# Side-chain swaps in a minibinder against YafY

The target is the predicted DNA-binding transcriptional regulator YafY from Prolixibacteraceae.

Target sequence: MSDRKTVLRYFHILNRLRKSPASFREIDAYLSMQSEWQDENFNVSKKQFARILKDISSIFELDIEYDASRNVYFIDEESESNIAQRRLEALDTFHALKVGEDTSKIIHFEQRHPQGSEYLMTLIQAIKKEVRVQFTYQKFWDNFFTSRTVEPYALKEFKNRWYLVAKDKKDDKIKTFGLDRLSNLILSDIKFAVPDTFSVDSYFQHCFGIITTEEDEPKDVVLSFPPYQGKYIKTMPLHESQEILIDNENEVRIRLKLFLSYDFLLEILSHGDNVKVISPLKLVEQIKAVYKNALKQYSYETSM

Starting binder: MEFLRQYLREKYGGRFSDEFYERTYDVFQRFEEQLDEIENSDDDDDDDRYERLREALYQFLENYERVMRSL

In silico complex, binder last:
Amino acid sequence: MSDRKTVLRYFHILNRLRKSPASFREIDAYLSMQSEWQDENFNVSKKQFARILKDISSIFELDIEYDASRNVYFIDEESESNIAQRRLEALDTFHALKVGEDTSKIIHFEQRHPQGSEYLMTLIQAIKKEVRVQFTYQKFWDNFFTSRTVEPYALKEFKNRWYLVAKDKKDDKIKTFGLDRLSNLILSDIKFAVPDTFSVDSYFQHCFGIITTEEDEPKDVVLSFPPYQGKYIKTMPLHESQEILIDNENEVRIRLKLFLSYDFLLEILSHGDNVKVISPLKLVEQIKAVYKNALKQYSYETSM
Amino acid sequence: MEFLRQYLREKYGGRFSDEFYERTYDVFQRFEEQLDEIENSDDDDDDDRYERLREALYQFLENYERVMRSL
């Protein structure tokens, strides 16, 4: 018997009894379930169980008692000293480490993490409390830093980056600020109210991602995919407005209603030649221009 | 040990530090080493193995308590 198995058996018995009083049969059933999940054998005879309860009580300084009228074992809560609580915490942490170690062997997490995520909890608090925030902000296209005072409305994740939707007190316009360009975030005590007319869902309704405009109307976009790529598009729609126009052995054709923004253009380009823009003409010409310029970079002559 | 670091950060909040993580990790690593030593020994006496397990567990619990008191 593995010595690790013995320690884990202590954990499982304690974990079951910490939830509620239990009979030996109920504990035995719980141990059977844990044995199956961990590919081990934690079960014990009733004679072994009595010894194990004495060991647990001694090691963790707990009183585990038996109520004959209910046929259950239970932890006497008045026996739970600070020492016992700390020992239970140690055991809980040992089990959590073992679970995490096993999980990391079969699950590979995304390793890229968005910059500025350290501000998320602070901004959530500011939104909930409806207080103004101040920060320094850098626009990527210039190296100019500006001080901003904003009334935070909402947070949105897009393409593994976080964005703050807030009213900028400079001009009282609602803007989107990338958290990866924030610094020196400070909450203030100055309260504000989110307008009753604001809804984050309505604000982004026709956005592919986070780029909004007050000056454009959303456009009807028609895209054609070969059947193989079309299967992916049907299972993960590009936008909530996606409507299937044609679905046959030659193509999957969809309609979208959204702003023709740079983040949407990048999405189309990510499909390469596995997408054809049918309409609108402005988008067709943008795609053609990008591919024409890209192709020039691969000229044999480098004729430029 | 990204999982352990995240677990401890959430459980202990603002008292968490890299030093606290390293000390806690060392406590668990020492315990794992003791379990390996007991399991790999040639001693087939179940009572002797059991007593060494009890001693390792007590030492683990004392070491854990010492780290937690330093928070």
């Amino acid at each position: 018997m593995s010595d690790r198995k013995t320690v884990l058996r202590y954990f499982h018995i304690l974990n079951r009894l910490r939830k509620s009083p239990a009979s030996f049969r109920e504990i035995d059933a719980y141990l059977s379930m844990q044995s199956e999940w961990q590919d081990e054998n934690f079960n014990v005879s009733k004679k072994q169980f009595a010894r194990i309860l004495k060991d647990i009580s001694s090691i963790f300084e707990l009183d585990i008692e038996y109520d004959a009228s209910r046929n259950v074992y239970f932890i006497d809560e008045e026996s739970e000293s600070n020492i016992a609580q700390r020992r239970l915490e140690a055991l809980d942490t040992f089990h959590a480490l073992k679970v995490g170690e096993d999980t990391s062997k079969i699950i590979h997490f995304e390793q890229r993490h968005p910059q500025g995520s350290e501000y998320l909890m602070t901004l959530i608090q500011a939104i909930k409390k409806e207080v103004r925030v101040q920060f320094t902000y850098q626009k990527f296209w210039d190296n100019f830093f500006t001080s901003r005072t904003v009334e935070p409305y909402a947070l949105k994740e897009f393409k593994n980056r976080w964005y703050l939707v807030a009213k900028d007190k400079k001009d009282d316009k609602i803007k989107t600020f990338g958290l990866d360009r924030l610094s020196n975030l400070i909450l203030s005590d100055i309260k504000f109210a989110v307008p009753d007319t604001f809804s984050v869902d309505s604000y982004f309704q026709h956005c592919f991602g986070i780029i909004t405009t007050e000056e454009d109307e959303p456009k009807d976009v028609v895209l054609s995919f070969p059947p193989y790529q079309g299967k992916y598009i049907k299972t993960m729609p590009l936008h909530e407005s996606q409507e299937i126009l044609i679905d046959n052995e030659n193509e999957v054709r969809i309609r979208l209603k959204l702003f023709l923004s740079y983040d949407f253009l990048l999405e189309i380009l990510s499909h390469g030649d596995n997408v054809k823009v049918i309409s609108p003409l402005k988008l067709v010409e943008q795609i053609k221009a990008v591919y024409k310029n890209a192709l020039k970079q691969y000229s044999y002559e480098t004729s430029m | 040990m990204e999982f352990l670091r995240q677990y401890l950060r959430e459980k202990y909040g603002g008292r968490f530090s890299d030093e606290f993580y390293e000390r806690t990790y060392d406590v668990f690593q020492r315990f794992e080493e003791q379990l390996d030593e007991i399991e790999n020994s040639d001693d087939d006496d179940d009572d002797d193995r059991y007593e060494r397990l009890r001693e390792a567990l007590y030492q683990f619990l004392e070491n854990y308590e010492r780290v937690m008191r330093s928070l």

None of these binders was made or assayed; all structures and binding effects are computed predictions.

## Aromatic residues of helices 1 and 3

The first step, p.Tyr64Phe, leaves predicted binding essentially unchanged. Either ring at this helix 3 position rests against target Glu89 and Ala90, so the hydroxyl appears dispensable in this setting. The starting design is retained.

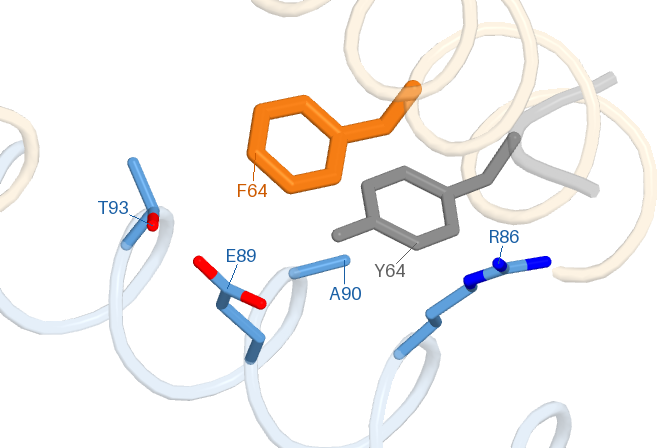
The swap p.Tyr64Phe, old side chain gray and new orange, with target Arg86, Glu89, Ala90 and Thr93 in blue. Here and below, any dashes link polar atoms that lie close in one sampled model; the discussion ignores those that don't recur across predictions.

The pair p.Tyr7Val + p.Tyr58Val is also predicted to be neutral and is not kept. In helix 1, Val7 still meets target Ala96 but no longer Thr93. In helix 3, Val58 gives up the tyrosine's hydrogen bonds to target Ser58 and only grazes Ile59. Binder Arg54 gains contact with that isoleucine, perhaps compensating.

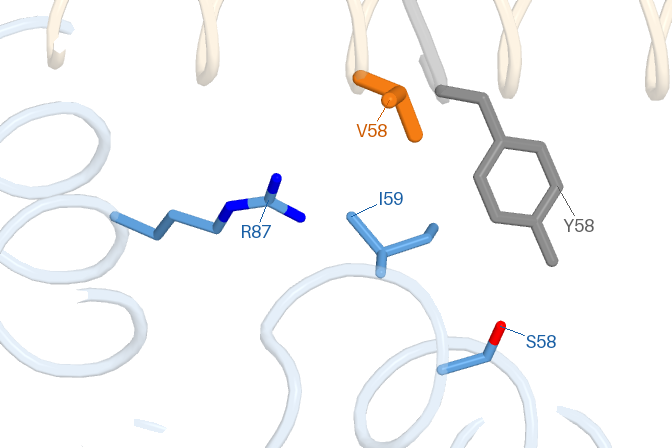
The swap p.Tyr58Val with target Ser58, Ile59 and Arg87.

Next, p.Tyr64Leu brings a large predicted loss. Tyrosine lies against target Glu89 and Ala90, whereas the leucine variant cannot be placed reliably on the target. Since phenylalanine is tolerated, this patch probably needs a flat ring more than hydrophobicity alone.

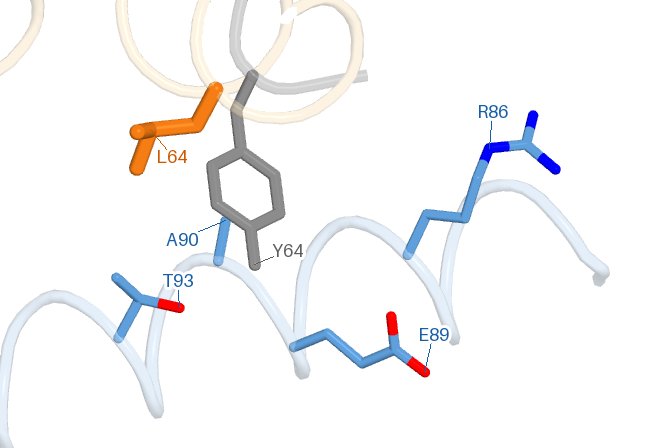
The swap p.Tyr64Leu with target Arg86, Glu89, Ala90 and Thr93.

In helix 1, p.Phe3Tyr is expected neither to help nor to hurt, and is set aside. The ring keeps its contact with target Gly100 and loses the one with Ala96.

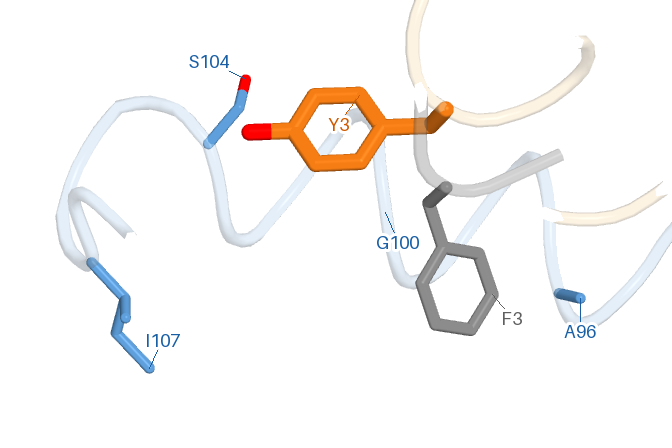
The swap p.Phe3Tyr with target Ala96, Gly100, Ser104 and Ile107.

The helix 3 swap p.Leu57Phe is predicted to diminish binding. Leucine touches target Tyr10 and Ile59, and phenylalanine also reaches target Val7 and Phe60. The added contacts do not explain the loss, though the larger, stiffer ring may fit this hydrophobic site less well.

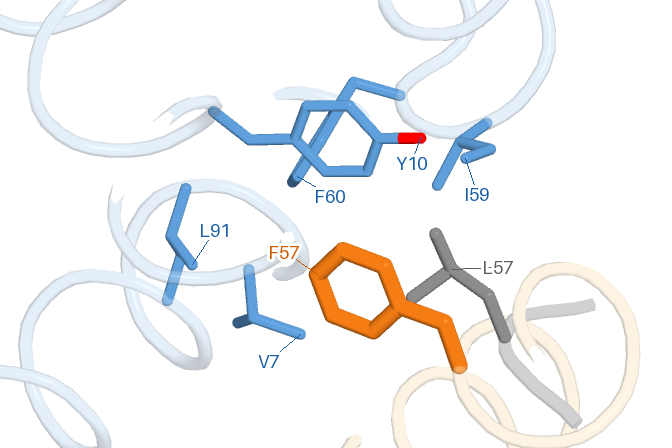
The swap p.Leu57Phe with target Val7, Tyr10, Ile59 and Phe60.

With p.Phe3Trp, predicted binding holds level, and the starting design remains the best design so far. Like tyrosine, tryptophan retains target Gly100 and lets go of Ala96, suggesting room for rings of different sizes.

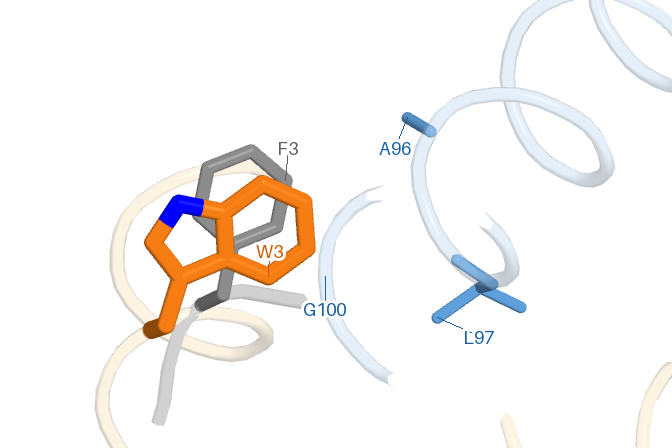
The swap p.Phe3Trp, with the old binder superposed on the new pose, near target Ala96, Leu97 and Gly100.

## Helix 2 and its neighboring contacts

The swap p.Ile38Lys is expected to hurt binding severely. Ile38, in helix 2, leans on target Asp3. Although lysine could in principle pair with that acid, the variant has no dependable binding geometry, so the cause is unresolved.

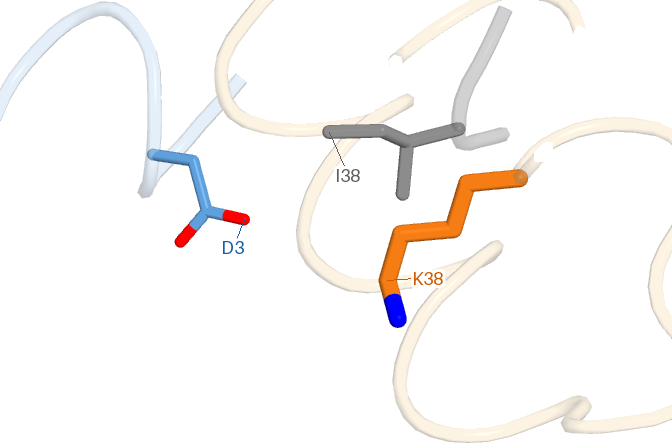
The swap p.Ile38Lys with target Asp3.

Combining p.Phe31Val + p.Leu61Ala gives another large predicted loss. Phe31 in helix 2 ordinarily contacts target Val7 and Phe94, while Leu61 in helix 3 contacts target Phe60 and Arg87. With both shortened, no convincing complex emerges. Lost hydrophobic packing is a likely cause, but neither swap can be blamed alone.

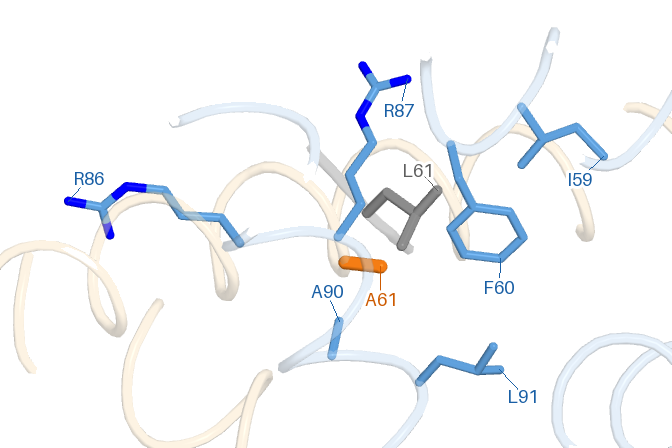
The swap p.Leu61Ala, with the variant superposed on the earlier pose, near target Ile59, Phe60, Arg87 and Ala90.

The step p.Gln6Tyr + p.Phe60Tyr is predicted to boost binding greatly, producing a new best design so far. In helix 1, Gln6 has no consistent partner, whereas Tyr6 reaches target Phe109. In helix 3, Tyr60 keeps the old ring's contact with target Ala90, adds Phe94, and hydrogen-bonds to the backbone of both. Aromatic packing and a well-placed hydroxyl may each contribute; their shares cannot be separated.

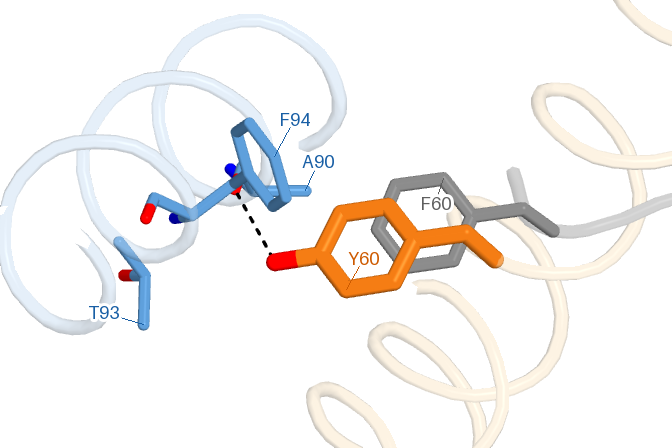
The binder swap p.Phe60Tyr with target Ala90, Thr93 and Phe94.

## The face around target Thr93

On this new background, p.Tyr12Met + p.Phe28Arg causes a large predicted loss. Binder Met12 still touches target Thr93 but lacks the tyrosine's hydrogen bond to it. In helix 2, Arg28 keeps the ring's contacts with target Phe94 and Leu97, loses Lys98, and forms a salt bridge with Glu101. The missing hydrogen bond, a charge placed against hydrophobic residues, or both may outweigh that bridge.

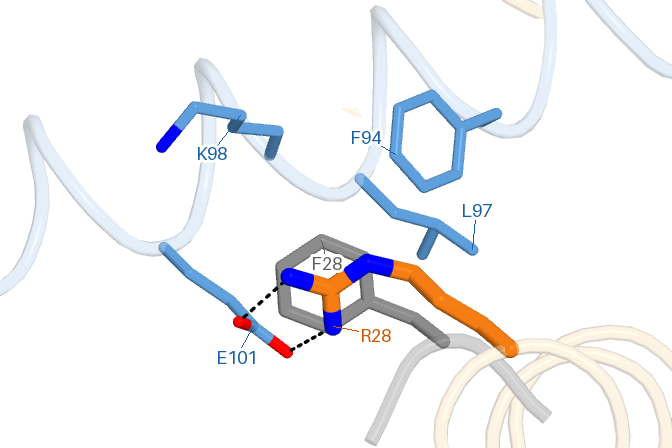
The swap p.Phe28Arg with target Phe94, Leu97, Lys98 and Glu101.

Applied to the best design so far, p.Tyr64Phe is expected to hurt and is dropped. Binder Tyr64 now hydrogen-bonds to target Glu89 and Thr93, which it does not do in the starting design. Phenylalanine preserves the packing but cannot make these bonds, plausibly explaining why a formerly neutral swap carries a cost.

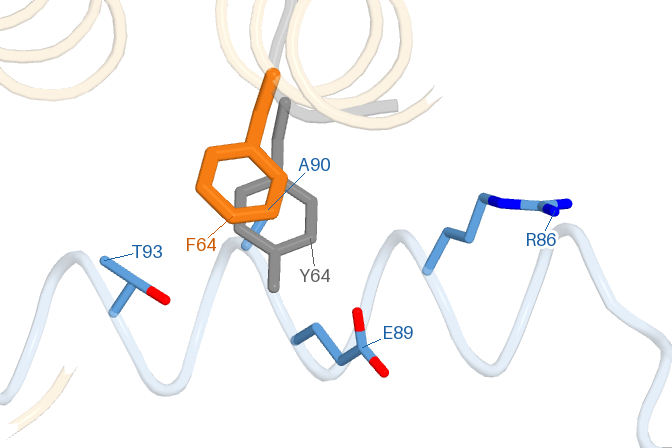
The swap p.Tyr64Phe with target Arg86, Glu89, Ala90 and Thr93.

The swap p.Phe28Leu yields a predicted gain and is carried forward. Phenylalanine spans target Phe94, Leu97, Lys98 and Glu101; leucine keeps the hydrophobic pair and trades the charged pair for Thr93. A compact nonpolar side chain seems to suit this site, although helix 1 contacts also shift.

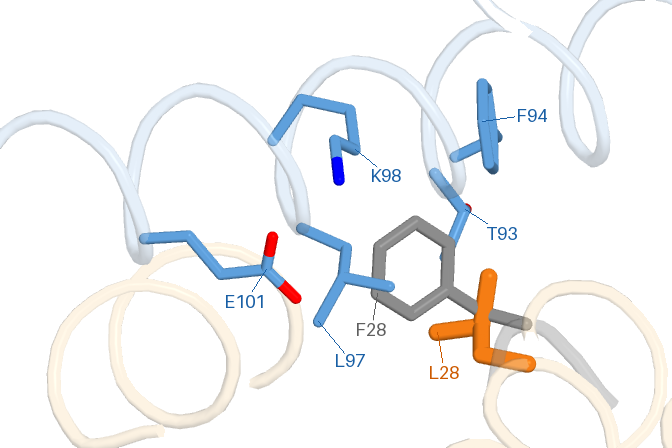
The swap p.Phe28Leu with target Thr93, Phe94, Leu97, Lys98 and Glu101.

## The interface rim and the target's N-terminal helix

Together, p.Tyr7Met + p.Arg9Gln + p.Tyr50Ile are predicted to diminish binding sharply. In helix 1, Met7 retains target Ala96 and adds Val99, while Gln9 loses the arginine's contact with target His113. In helix 3, Ile50 gives up a glancing contact with target Tyr10. Binder Phe31 also parts from target Val7, and no single swap can be held responsible.

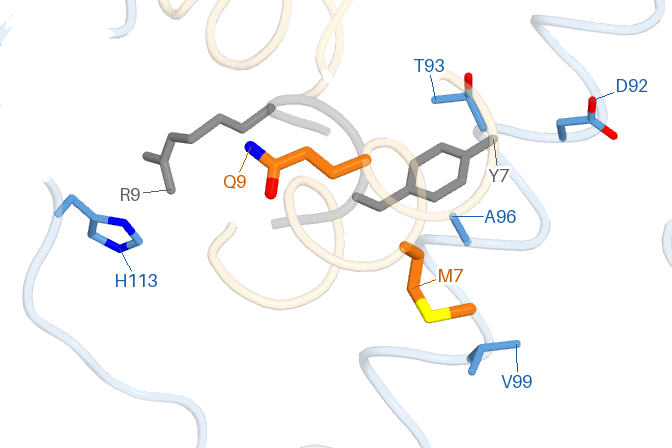
The swaps p.Tyr7Met + p.Arg9Gln with target Asp92, Thr93, Ala96, Val99 and His113.

In helix 2, p.Glu32Gln makes no appreciable difference to predicted binding, so glutamate stays. Salt bridges to target Arg4 and Lys98 disappear, but glutamine still hydrogen-bonds to Arg4 and touches Leu97. Removing a negative charge near target Glu101 may offset the lost attraction.

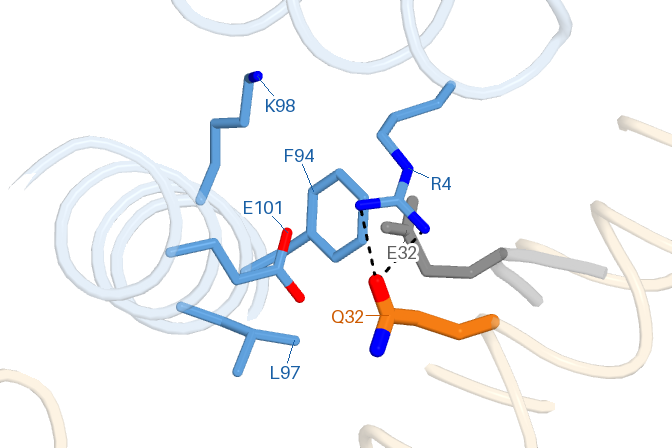
The swap p.Glu32Gln with target Arg4, Leu97, Lys98 and Glu101.

The step p.Gly14Pro + p.Leu53Phe + p.Tyr64Phe is expected to help, and all three swaps are kept. In a binder loop, Gly14 merely brushes the target, whereas Pro14 settles against target Leu120. In helix 3, Leu53 contacts only target Thr6, while Phe53 also covers Asp3, Val7 and Tyr10. Binder Phe64 retains its packing but loses a hydrogen bond to target Thr93. Because that swap alone is neutral or harmful on earlier backgrounds, the gain more plausibly comes from one or both of the others, though neither is tested separately.

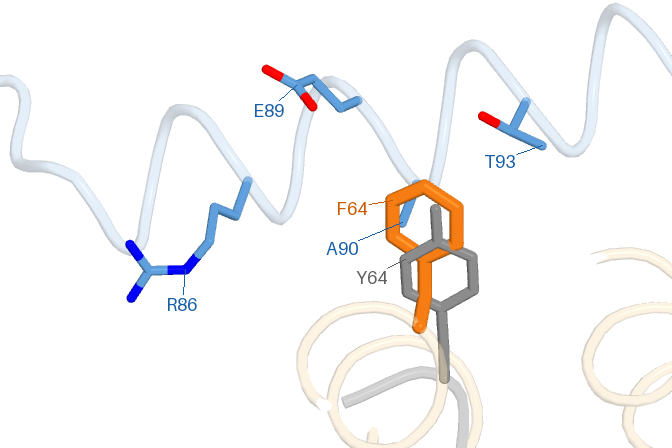
The swap p.Tyr64Phe with target Arg86, Glu89, Ala90 and Thr93.

## The whole interface

The best design overall carries p.Gln6Tyr + p.Gly14Pro + p.Phe28Leu + p.Leu53Phe + p.Phe60Tyr + p.Tyr64Phe. It shows a large predicted gain over the start, and its interface is modelled with confidence.

Final binder: MEFLRYYLREKYGPRFSDEFYERTYDVLQRFEEQLDEIENSDDDDDDDRYERFREALYQYLENFERVMRSL

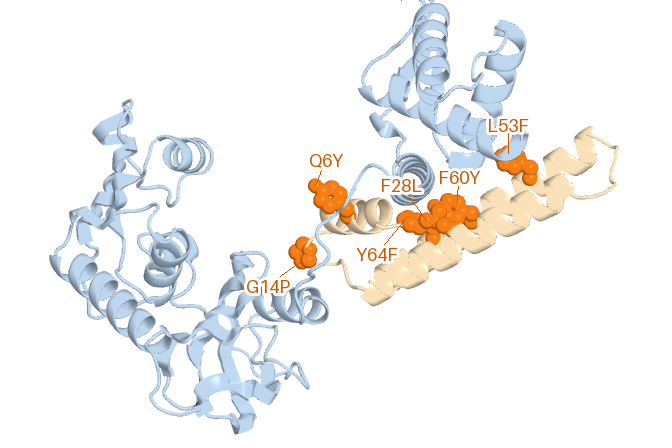
The final complex, target pale blue and binder pale orange, with side chains that differ from the start as orange spheres.

The predictions favor a hydrophobic core formed by binder helices 2 and 3. Leu28 and Phe31 meet target Phe94, Phe53 and Leu57 meet target Tyr10, and Leu61 meets target Phe60. Binder Tyr60 adds a hydrogen bond to the target backbone. Position 64 favors an aromatic ring, with the value of a hydroxyl depending on the surrounding design.

Around this core, binder Tyr6, Arg9 and Pro14 reach target Phe109, His113 and Leu120, respectively, although support for them, as for Phe53 and Tyr60, comes only from combined swaps. Binder Glu32 and Asp36 complement target Arg4, but glutamine also serves at 32. Position 3 accepts each aromatic residue tried.

The predictions argue against leucine at binder position 64, phenylalanine at 57 and lysine at 38. They also disfavor shrinking 31 and 61 together, pairing Met12 with Arg28, and combining Met7, Gln9 and Ile50. Fit appears to matter more than bulk: at both 28 and 57, leucine is predicted to bind better than phenylalanine.